Designing a minibinder against a bacterial lipoprotein

The target is a bacterial lipoprotein, or possibly one domain of it, with this sequence: MKLPAAGLAVTLACASAPTRDPGNCATPADRAEVLQIQVGWNRTDVPGRPPVADASRPSRDVRQAESLAKDLLAQCRNGASMESLQDRYSEVPAGSVVVGRQAKVPFKTVALCLRENECALVRSSLAFHVVKRIG

The starting design is a minibinder of 94 residues: MKEKRLKAIFRAKDGKEAILRFSENSTDPKSIKVEPADSKRMKEAGKAVLEIAKAILKLKLKEKLTDEEFIEYLNRNFFKYAKEKGLSFEMEEE

Predicted starting complex, target first:
């Protein structure tokens, strides 16, 4: 005689919470400290522009850069070490950035709207930026 | 159109600074100014980042980069320099 199945799988179908848009918040901070990963592409993908001479230029195209950046964003949101990710993938060496309201970086608006430990992805003219607020 | 003035600030742990001032839409490398610094280390840093900025401005003109691309390329290289030298780096609008 088989025992009744006592292990009914309870499927917790968590309704997806609305995704917060960190680029549009009611009360941006005056200052944030962030870690960022810069994932660029070979500018030869930009029609009509000559390549920029840069021995460190990545070989990836913009679609590959986007795919990598989205994977890194997922890892950031899953708690991966940003220092380790910066060391492996960032075109800019590890280190934090202090962002104030007068800062001149492409991720300023997002940085000032992130919650602590929140991660976001920003696209600029030259790269994708995976940004995590740490202060 | 109003000129946007920027400053790039490189700071050592002891609080000493090297500062460059320039325009986002500059076309003249001589317009990039380095502030006097109070230490030998920061004087050397100021000279180095000035040369980096001049090289990137020349690249901007040669390759016809947009002002936005110019600033992003500066940020990238200034972060790299600061990390190599154990400095912090910020870029600000004035």
């Amino acid at each position: 005689m088989k025992l009744p199945a006592a292990g009914l799988a309870v499927t917790l179908a968590c309704a997806s919470a609305p995704t917060r848009d960190p680029g549009n918040c009611a009360t941006p901070a005056d200052r944030a400290e962030v870690l960022q990963i810069q994932v660029g592409w070979n500018r030869t993908d930009v029609p009509g522009r000559p390549p920029v001479a840069d021995a460190s230029r990545p070989s990836r195209d913009v679609r590959q850069a986007e795919s990598l950046a989205k994977d890194l964003l997922a890892q950031c949101r899953n708690g991966a070490s940003m220092e380790s990710l910066q060391d492996r993938y960032s075109e800019v060496p590890a280190g934090s950035v202090v962002v104030g309201r007068q800062a001149k970086v492409p991720f300023k608006t997002v940085a000032l709207c992130l919650r602590e430990n929140e991660c976001a992805l920003v696209r600029s003219s030259l790269a994708f930026h995976v940004v995590k607020r740490i202060g | 159109m109003k000129e946007k003035r920027l400053k790039a600030i490189f700071r050592a742990k002891d609080g000493k600074e090297a500062i460059l001032r320039f325009s986002e839409n500059s076309t003249d490398p001589k317009s990039i100014k380095v502030e006097p610094a109070d230490s030998k280390r920061m004087k050397e840093a100021g000279k180095a980042v000035l040369e980096i900025a001049k090289a990137i401005l020349k690249l901007k003109l040669k390759e016809k980069l947009t002002d936005e691309e110019f600033i992003e390329y500066l940020n990238r290289n200034f972060f790299k320099y600061a990390k190599e030298k154990g400095l912090s780096f910020e870029m600000e609008e004035e």

The site is mostly loops. It includes the target's stretch from E91 to V98, a segment from Q102 to P106, a patch from S124 to L126, and the arginines R43 and R49. The binder faces it mainly with its second helix and third strand.

Every structure and outcome here is computed, and none comes from an experiment. Each round makes one or two replacements in the template, meaning the best design so far. The residue replaced is always the binder's, and the partners it touches are the target's.

Round 1 examines F79A and M91H. F79 rests against the target's V97, while M91 lies along K104 and pairs with its backbone. Predicted binding is greatly diminished, and the binder has no reliable placement. Lost nonpolar contact is a plausible cause, though either replacement could be responsible.

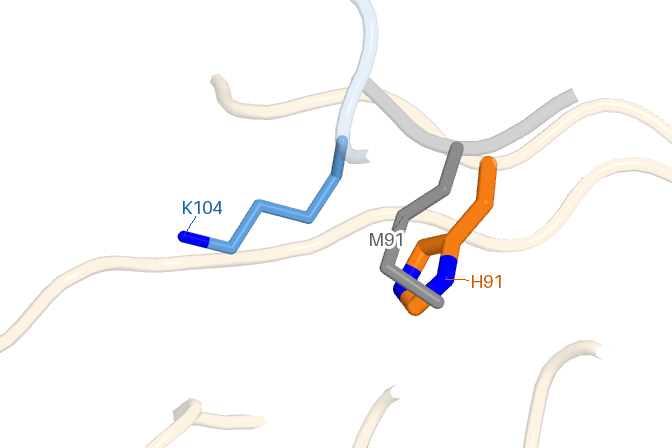
M91H beside the target's K104, with the old side chain in gray, the new one in orange and target residues in blue. Dashes in these pictures mark polar contacts in a single prediction; the description keeps to bonds found in a majority of the models.

Round 2 tries E72D in the second helix, where the glutamate hydrogen-bonds to the target's S124 and to the backbone of S125 and L126. The replacement appears inconsequential for predicted binding, so the template stays. The shorter acid still touches L126 but bonds to Q38 instead, and the binder shifts. The new contacts may roughly offset the old.

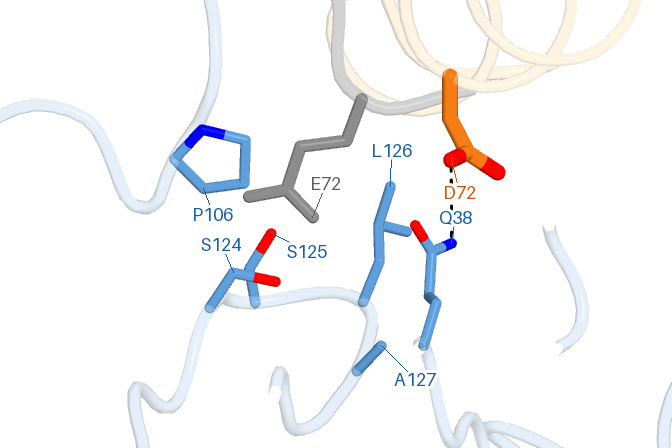
E72D with the target's Q38, P106 and S124 to A127.

Round 3 makes K83V, replacing a lysine that leans on the target's P93. There is reason to expect stronger binding, and this design becomes the template. Valine keeps the P93 contact, and the binder's F79 now reaches P93 and G95. A compact, uncharged side chain probably suits the proline ring better than a long, flexible lysine.

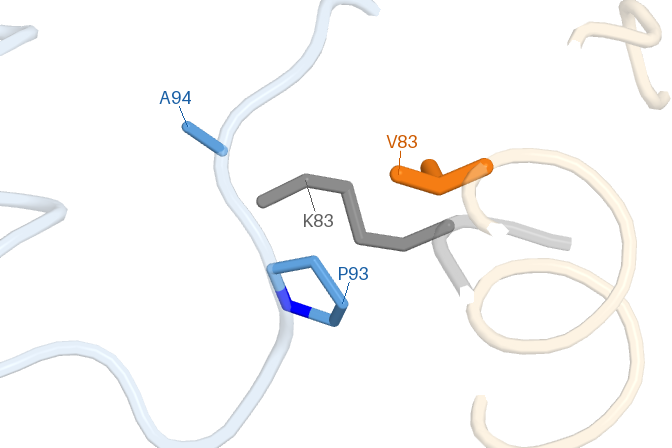
K83V with the target's P93 and A94.

Round 4 combines L65H and E68D. L65 only grazes the target's R43, and E68 hydrogen-bonds to S125. With both replacements, the modelled complex holds about as before, and neither is kept. Histidine finds a hydrogen bond to R49 while the shorter acid nearly leaves S125, perhaps an even trade.

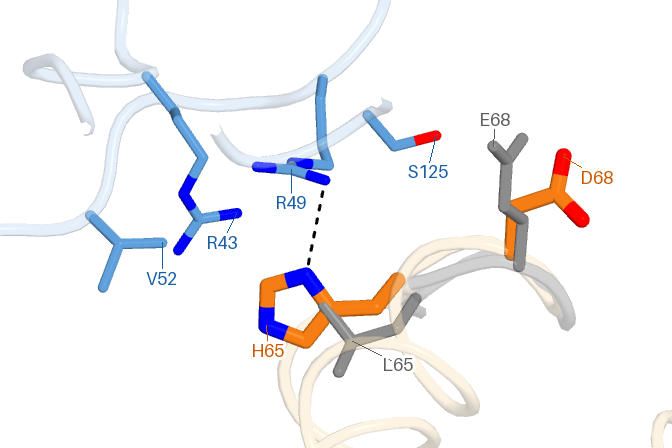
L65H and E68D with the target's R43, R49, V52 and S125.

In round 5, E69Q and E93Y are examined. Both glutamates form salt bridges, E69 with the target's R43 and R49, and E93 with K104. Binding is predicted to be sharply diminished. The binder shifts and Q69 makes only glancing contacts, although Y93 hydrogen-bonds to K104 and keeps the backbone pairing with Q102. The lost charge pairs are the likely cost, but their shares cannot be separated.

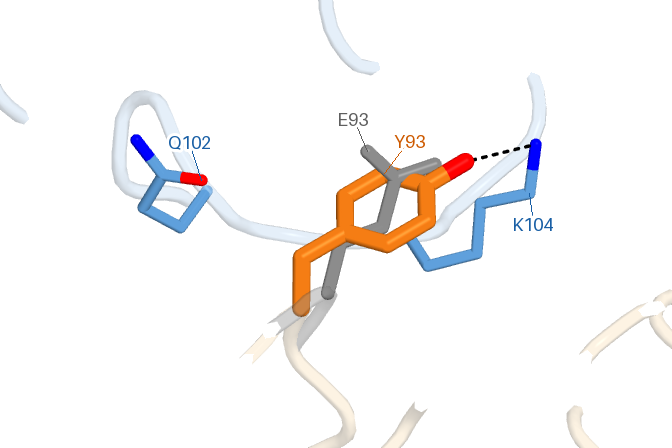
E93Y with the target's Q102 and K104.

Round 6 pairs V83I with M91Q, changing residues that sit against the target's P93 and K104, respectively. The pair appears highly detrimental to predicted binding, leaving no dependable pose. As in round 1, methionine gives way to something more polar, which may cover the lysine's hydrocarbon stem poorly. The extra bulk of isoleucine could also matter.

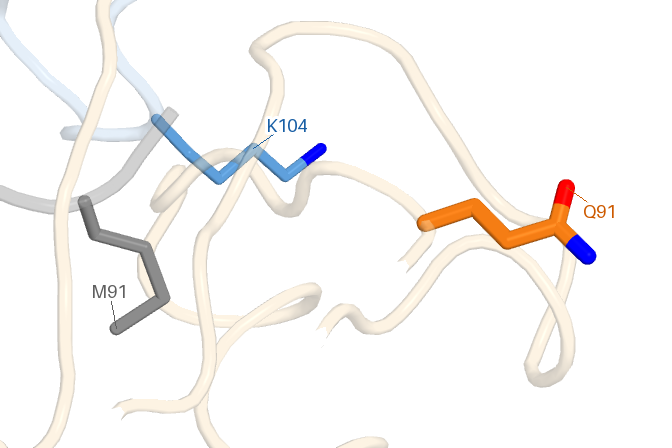
M91Q with the target's K104, the variant laid onto the earlier design's pose.

Round 7 brings E63D and N75G. E63, in the first helix, brushes the target's V52, and N75 hydrogen-bonds to the backbone of K104. Much weaker binding is expected. D63 gains contact with V52 and a bond to the A53 backbone, but G75 holds nothing steadily, and the binder's M91 no longer packs against K104. Glycine removes a bonding side chain and tends to loosen helices, so it is a reasonable but unproven suspect.

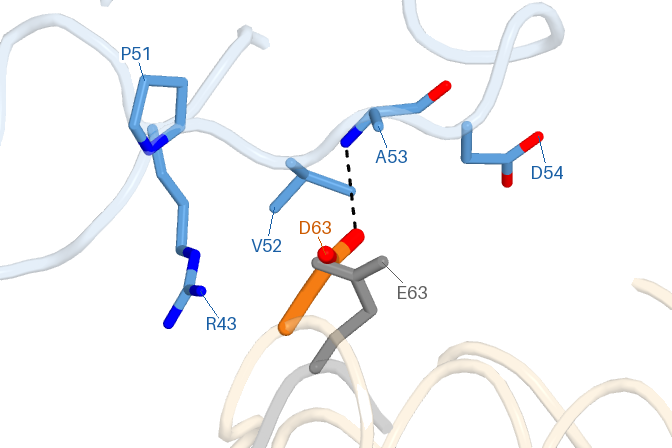
E63D with the target's R43 and P51 to D54.

Round 8 tests R76S and F79W. R76 forms a salt bridge with the target's E91, and F79 lies over V92, P93 and G95. The computed complex is about as stable as before, and the template stands. In a shifted pose, serine bonds to Q38, while tryptophan extends to S96 and V97 and hydrogen-bonds to the P93 backbone. The broader ring may make up for the missing salt bridge.

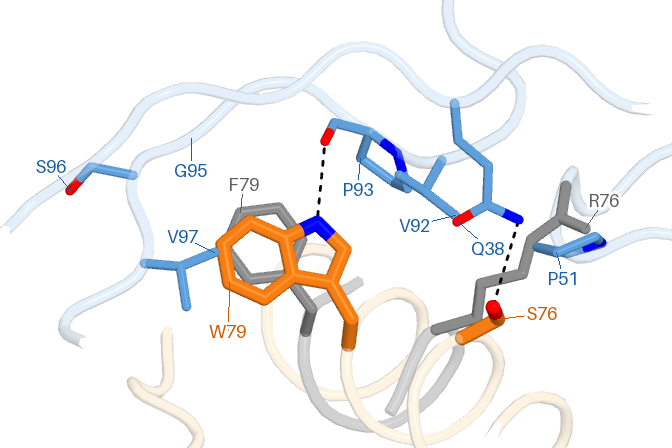
R76S and F79W with the target's Q38, V92, P93 and G95 to V97.

Round 9 examines T66R and E68D. T66, in a loop, is just within reach of the target's R49, and E68 bonds to S125. Predicted binding is essentially unaffected, so neither is adopted. Both new side chains hydrogen-bond to S125, but R66 also brings a positive charge near R49, which may cancel any gain.

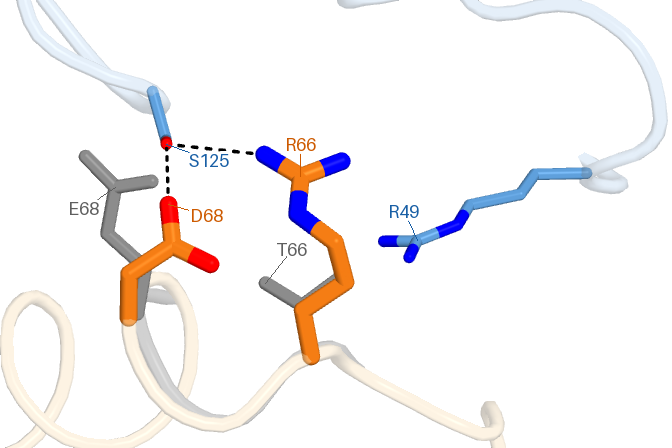
T66R and E68D with the target's R49 and S125.

Round 10 makes R76H alone, at the arginine that pairs with the target's E91 and rests on V92. It appears detrimental to predicted binding. Histidine bonds to Q38 and touches E91 without a salt bridge, and the binder's E72 loses a hydrogen bond to the target's H129. Serine had similar losses in round 8, which suggests that tryptophan was compensating there.

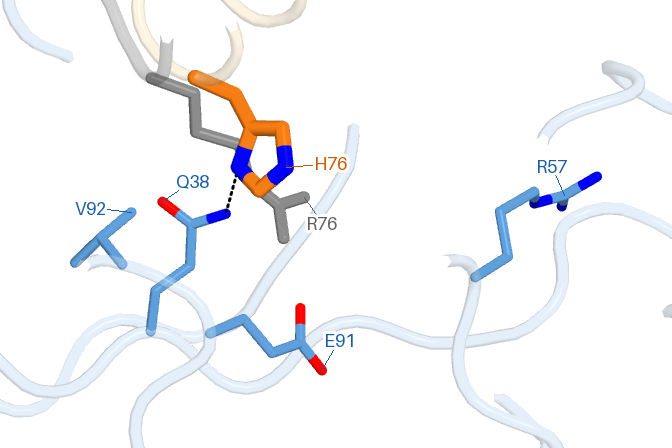
R76H with the target's Q38, R57, E91 and V92.

Round 11 introduces E72F and E92P. E72 hydrogen-bonds into the target's S124 to L126 patch, and E92, in the third strand, touches Q102. There is reason to expect far weaker binding, with no trustworthy pose emerging. Phenylalanine cannot accept those hydrogen bonds, and proline can distort a strand, so either might be enough.

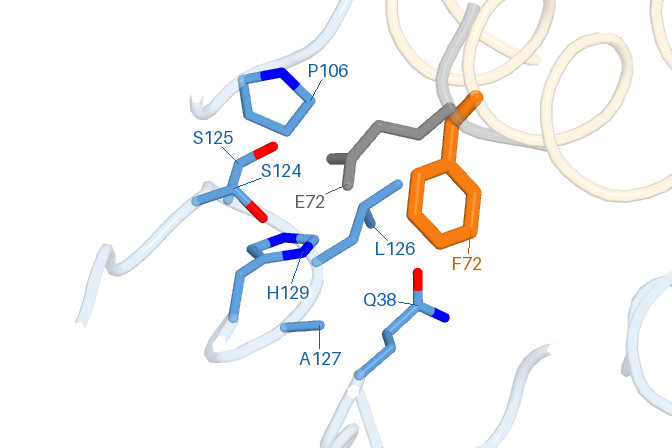
E72F with the target's Q38, P106, S124 to A127 and H129.

Round 12 joins L65Y and V83P. L65 sits at the fringe of the target's R43, and V83 rests on P93. Owing to this pair, the modelled complex weakens severely, and the binder's position becomes uncertain. Proline may disrupt the second helix, though the tyrosine cannot be ruled out.

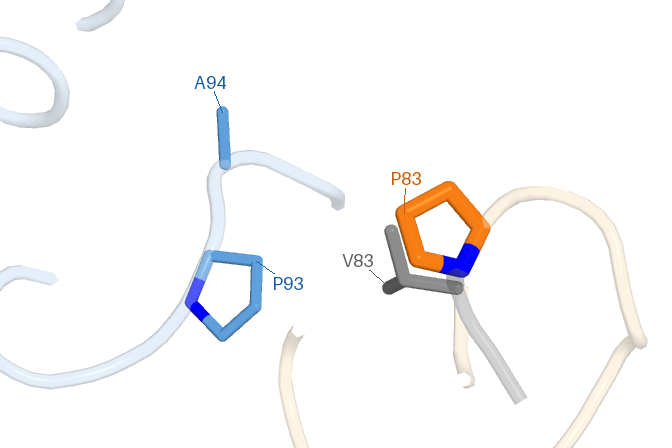
V83P with the target's P93 and A94, the variant laid onto the earlier design's pose.

In round 13, V49A and E72D are examined. The binder's V49, in the first helix, has no lasting target contact, while E72 bonds to the target's S124, H129 and the backbone of S125 and L126. Predicted binding is enhanced, and both replacements join K83V in the template. D72 bonds to the side chain and backbone of S125, and the binder's R76 settles against L126, but A49 stays out of contact. E72D was neutral on the starting design, so the gain may depend on V49A, on the K83V background, or on both.

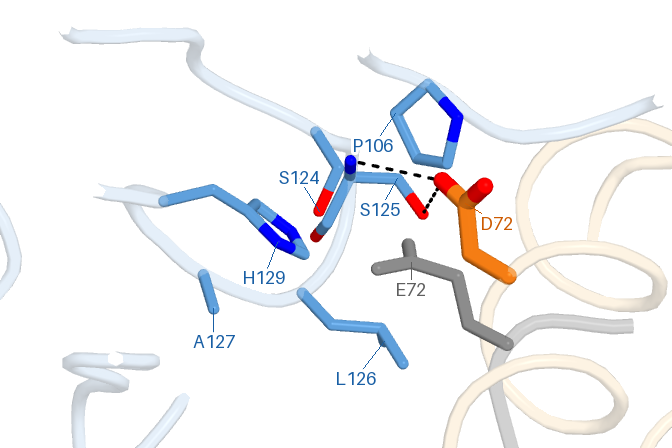
E72D with the target's P106, S124 to A127 and H129.

Round 14 tries I71W and Y73M. I71 sits against the target's K104, and Y73 touches L126 and hydrogen-bonds to R43. The pair appears detrimental to predicted binding. Both new residues keep the nonpolar contacts, but the bond to R43 goes. The missing tyrosine hydroxyl could explain this, as could crowding by tryptophan.

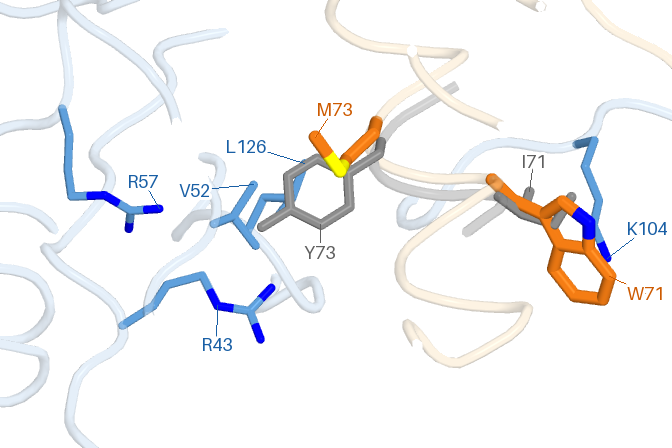
I71W and Y73M with the target's R43, V52, R57, K104 and L126.

Round 15 makes two loop replacements, S26A and K64G. S26 has no regular partner, and the backbone of K64 bonds to the target's R49. Binding is expected to be neither stronger nor weaker, and the template is unchanged. Neither new residue holds the target, and the binder's R76 leaves L126, so these contacts seem dispensable.

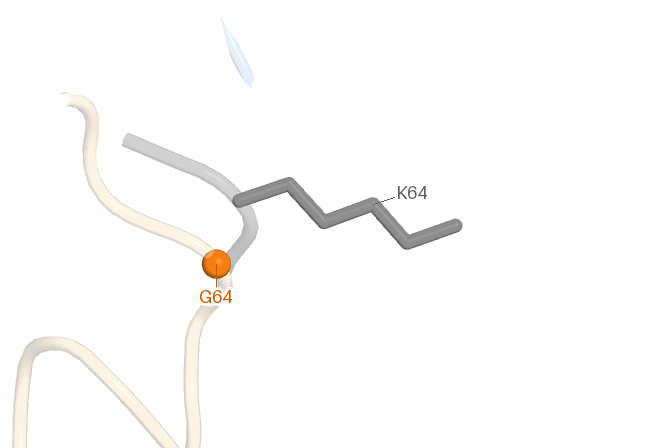
K64G, with no target residue close enough to be drawn.

Round 16 combines E63H and F79Q. The backbone of E63 bonds to the target's R49, and F79 covers V92, G95 and V97. Owing to these replacements, the predicted complex weakens greatly. Both new residues merely skim the target, the binder shifts, and its D72 lets go of S125. Glutamine is probably a poor substitute for a ring on this largely nonpolar patch, though histidine may contribute.

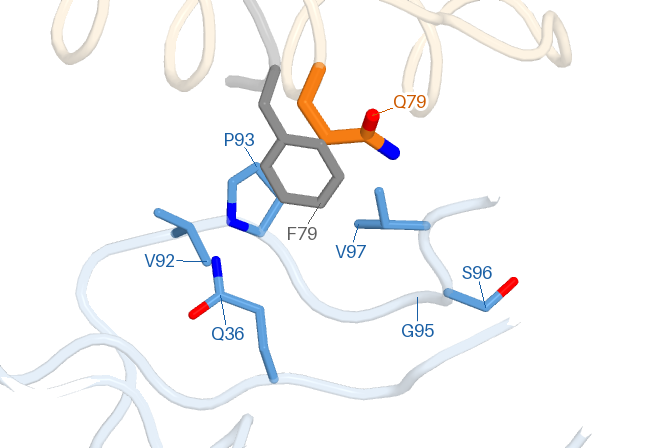
F79Q with the target's Q36, V92, P93 and G95 to V97.

Round 17 examines E68K and Y73R. E68 now only brushes the target's S125, while Y73 contacts R43 and L126. Predicted binding is drastically diminished, and no convincing pose remains. Both replacements add positive charge to a face that meets target arginines, making repulsion a plausible reason.

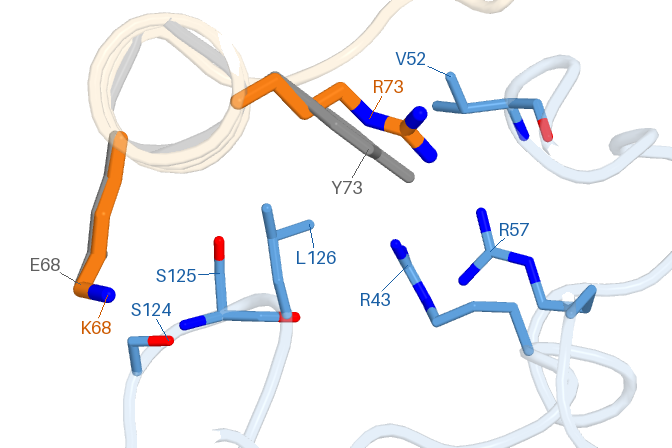
E68K and Y73R with the target's R43, V52, R57 and S124 to L126, the variant laid onto the earlier design's pose.

Round 18 tests E63W alone, at the residue whose backbone bonds to the target's R49. It appears detrimental to predicted binding. Tryptophan lies against R49, P50 and A53, but the backbone bond is gone. Round 15 lost a similar bond harmlessly, so the contacts do not fully explain this. Removing an acid near an arginine may play a part.

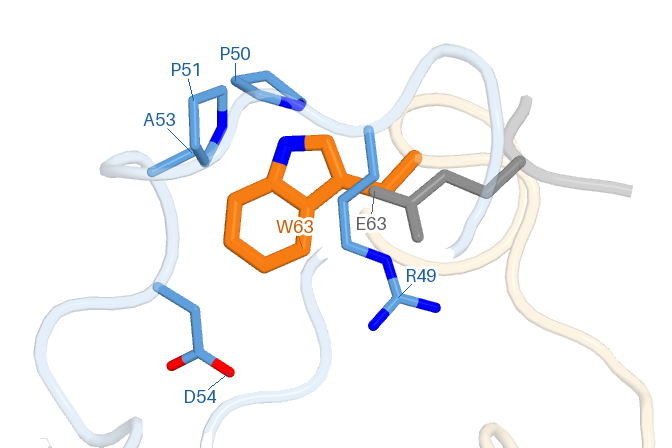
E63W with the target's R49, P50, P51, A53 and D54.

Round 19 makes T66S, at a loop residue with no consistent target contact. There is reason to expect about the same binding, and the template stays. Serine also has no steady partner, so the missing methyl group probably matters little.

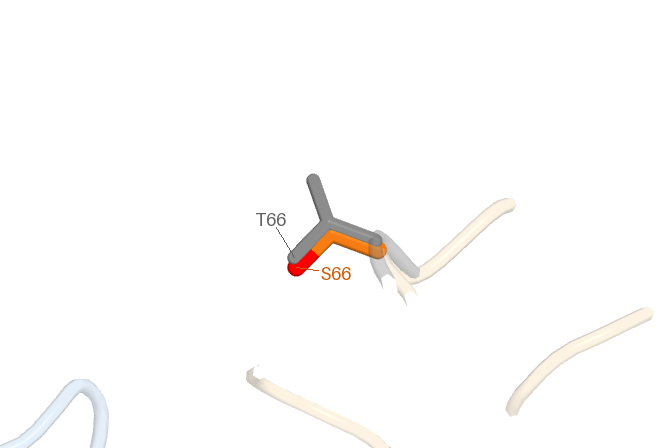
T66S, with no target residue close enough to be drawn.

The best design comes from round 13 and carries V49A, E72D and K83V. It is predicted to bind far better than the starting design, with a confidently modelled interface. Its sequence is: MKEKRLKAIFRAKDGKEAILRFSENSTDPKSIKVEPADSKRMKEAGKAALEIAKAILKLKLKEKLTDEEFIDYLNRNFFKYAVEKGLSFEMEEE

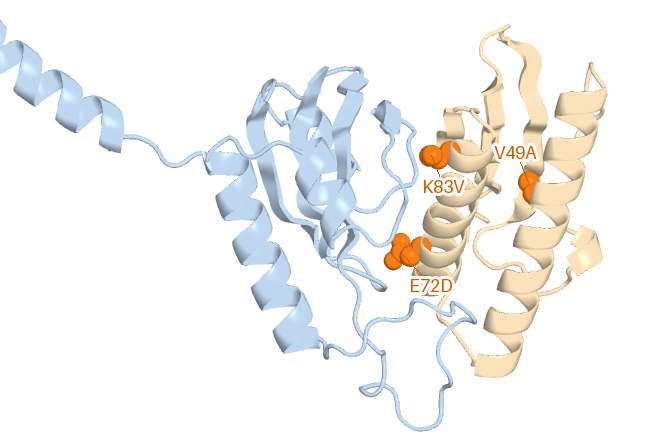
The final complex, with the target in pale blue, the binder in pale orange and the side chains changed from the start as orange spheres.

The predictions favor a binder that covers the target's V92 to V97 stretch with an aromatic ring at binder position 79 and meets P93 with a compact valine at 83. They favor keeping the arrangement around the target's K104, where the binder's M91 and I71 flank the side chain, N75 and M91 bond to the backbone, and E93 supplies the opposite charge. Much of this rests on paired replacements, so individual contributions remain uncertain.

Elsewhere, the preferred binder has an acid at 72 for the target's S124 to L126 patch, glutamate at 69 for R43 and R49, tyrosine at 73 for R43 and L126, and arginine at 76 for E91. Glutamate is also best kept at 63, while the binder's loop positions 26, 64 and 66 look tolerant. The predictions argue against removing the acids that meet target arginines and lysine, adding positive charge at 68 and 73, putting polar residues at 91 or a non-aromatic one at 79, and placing proline or glycine in the contacting helix and strand.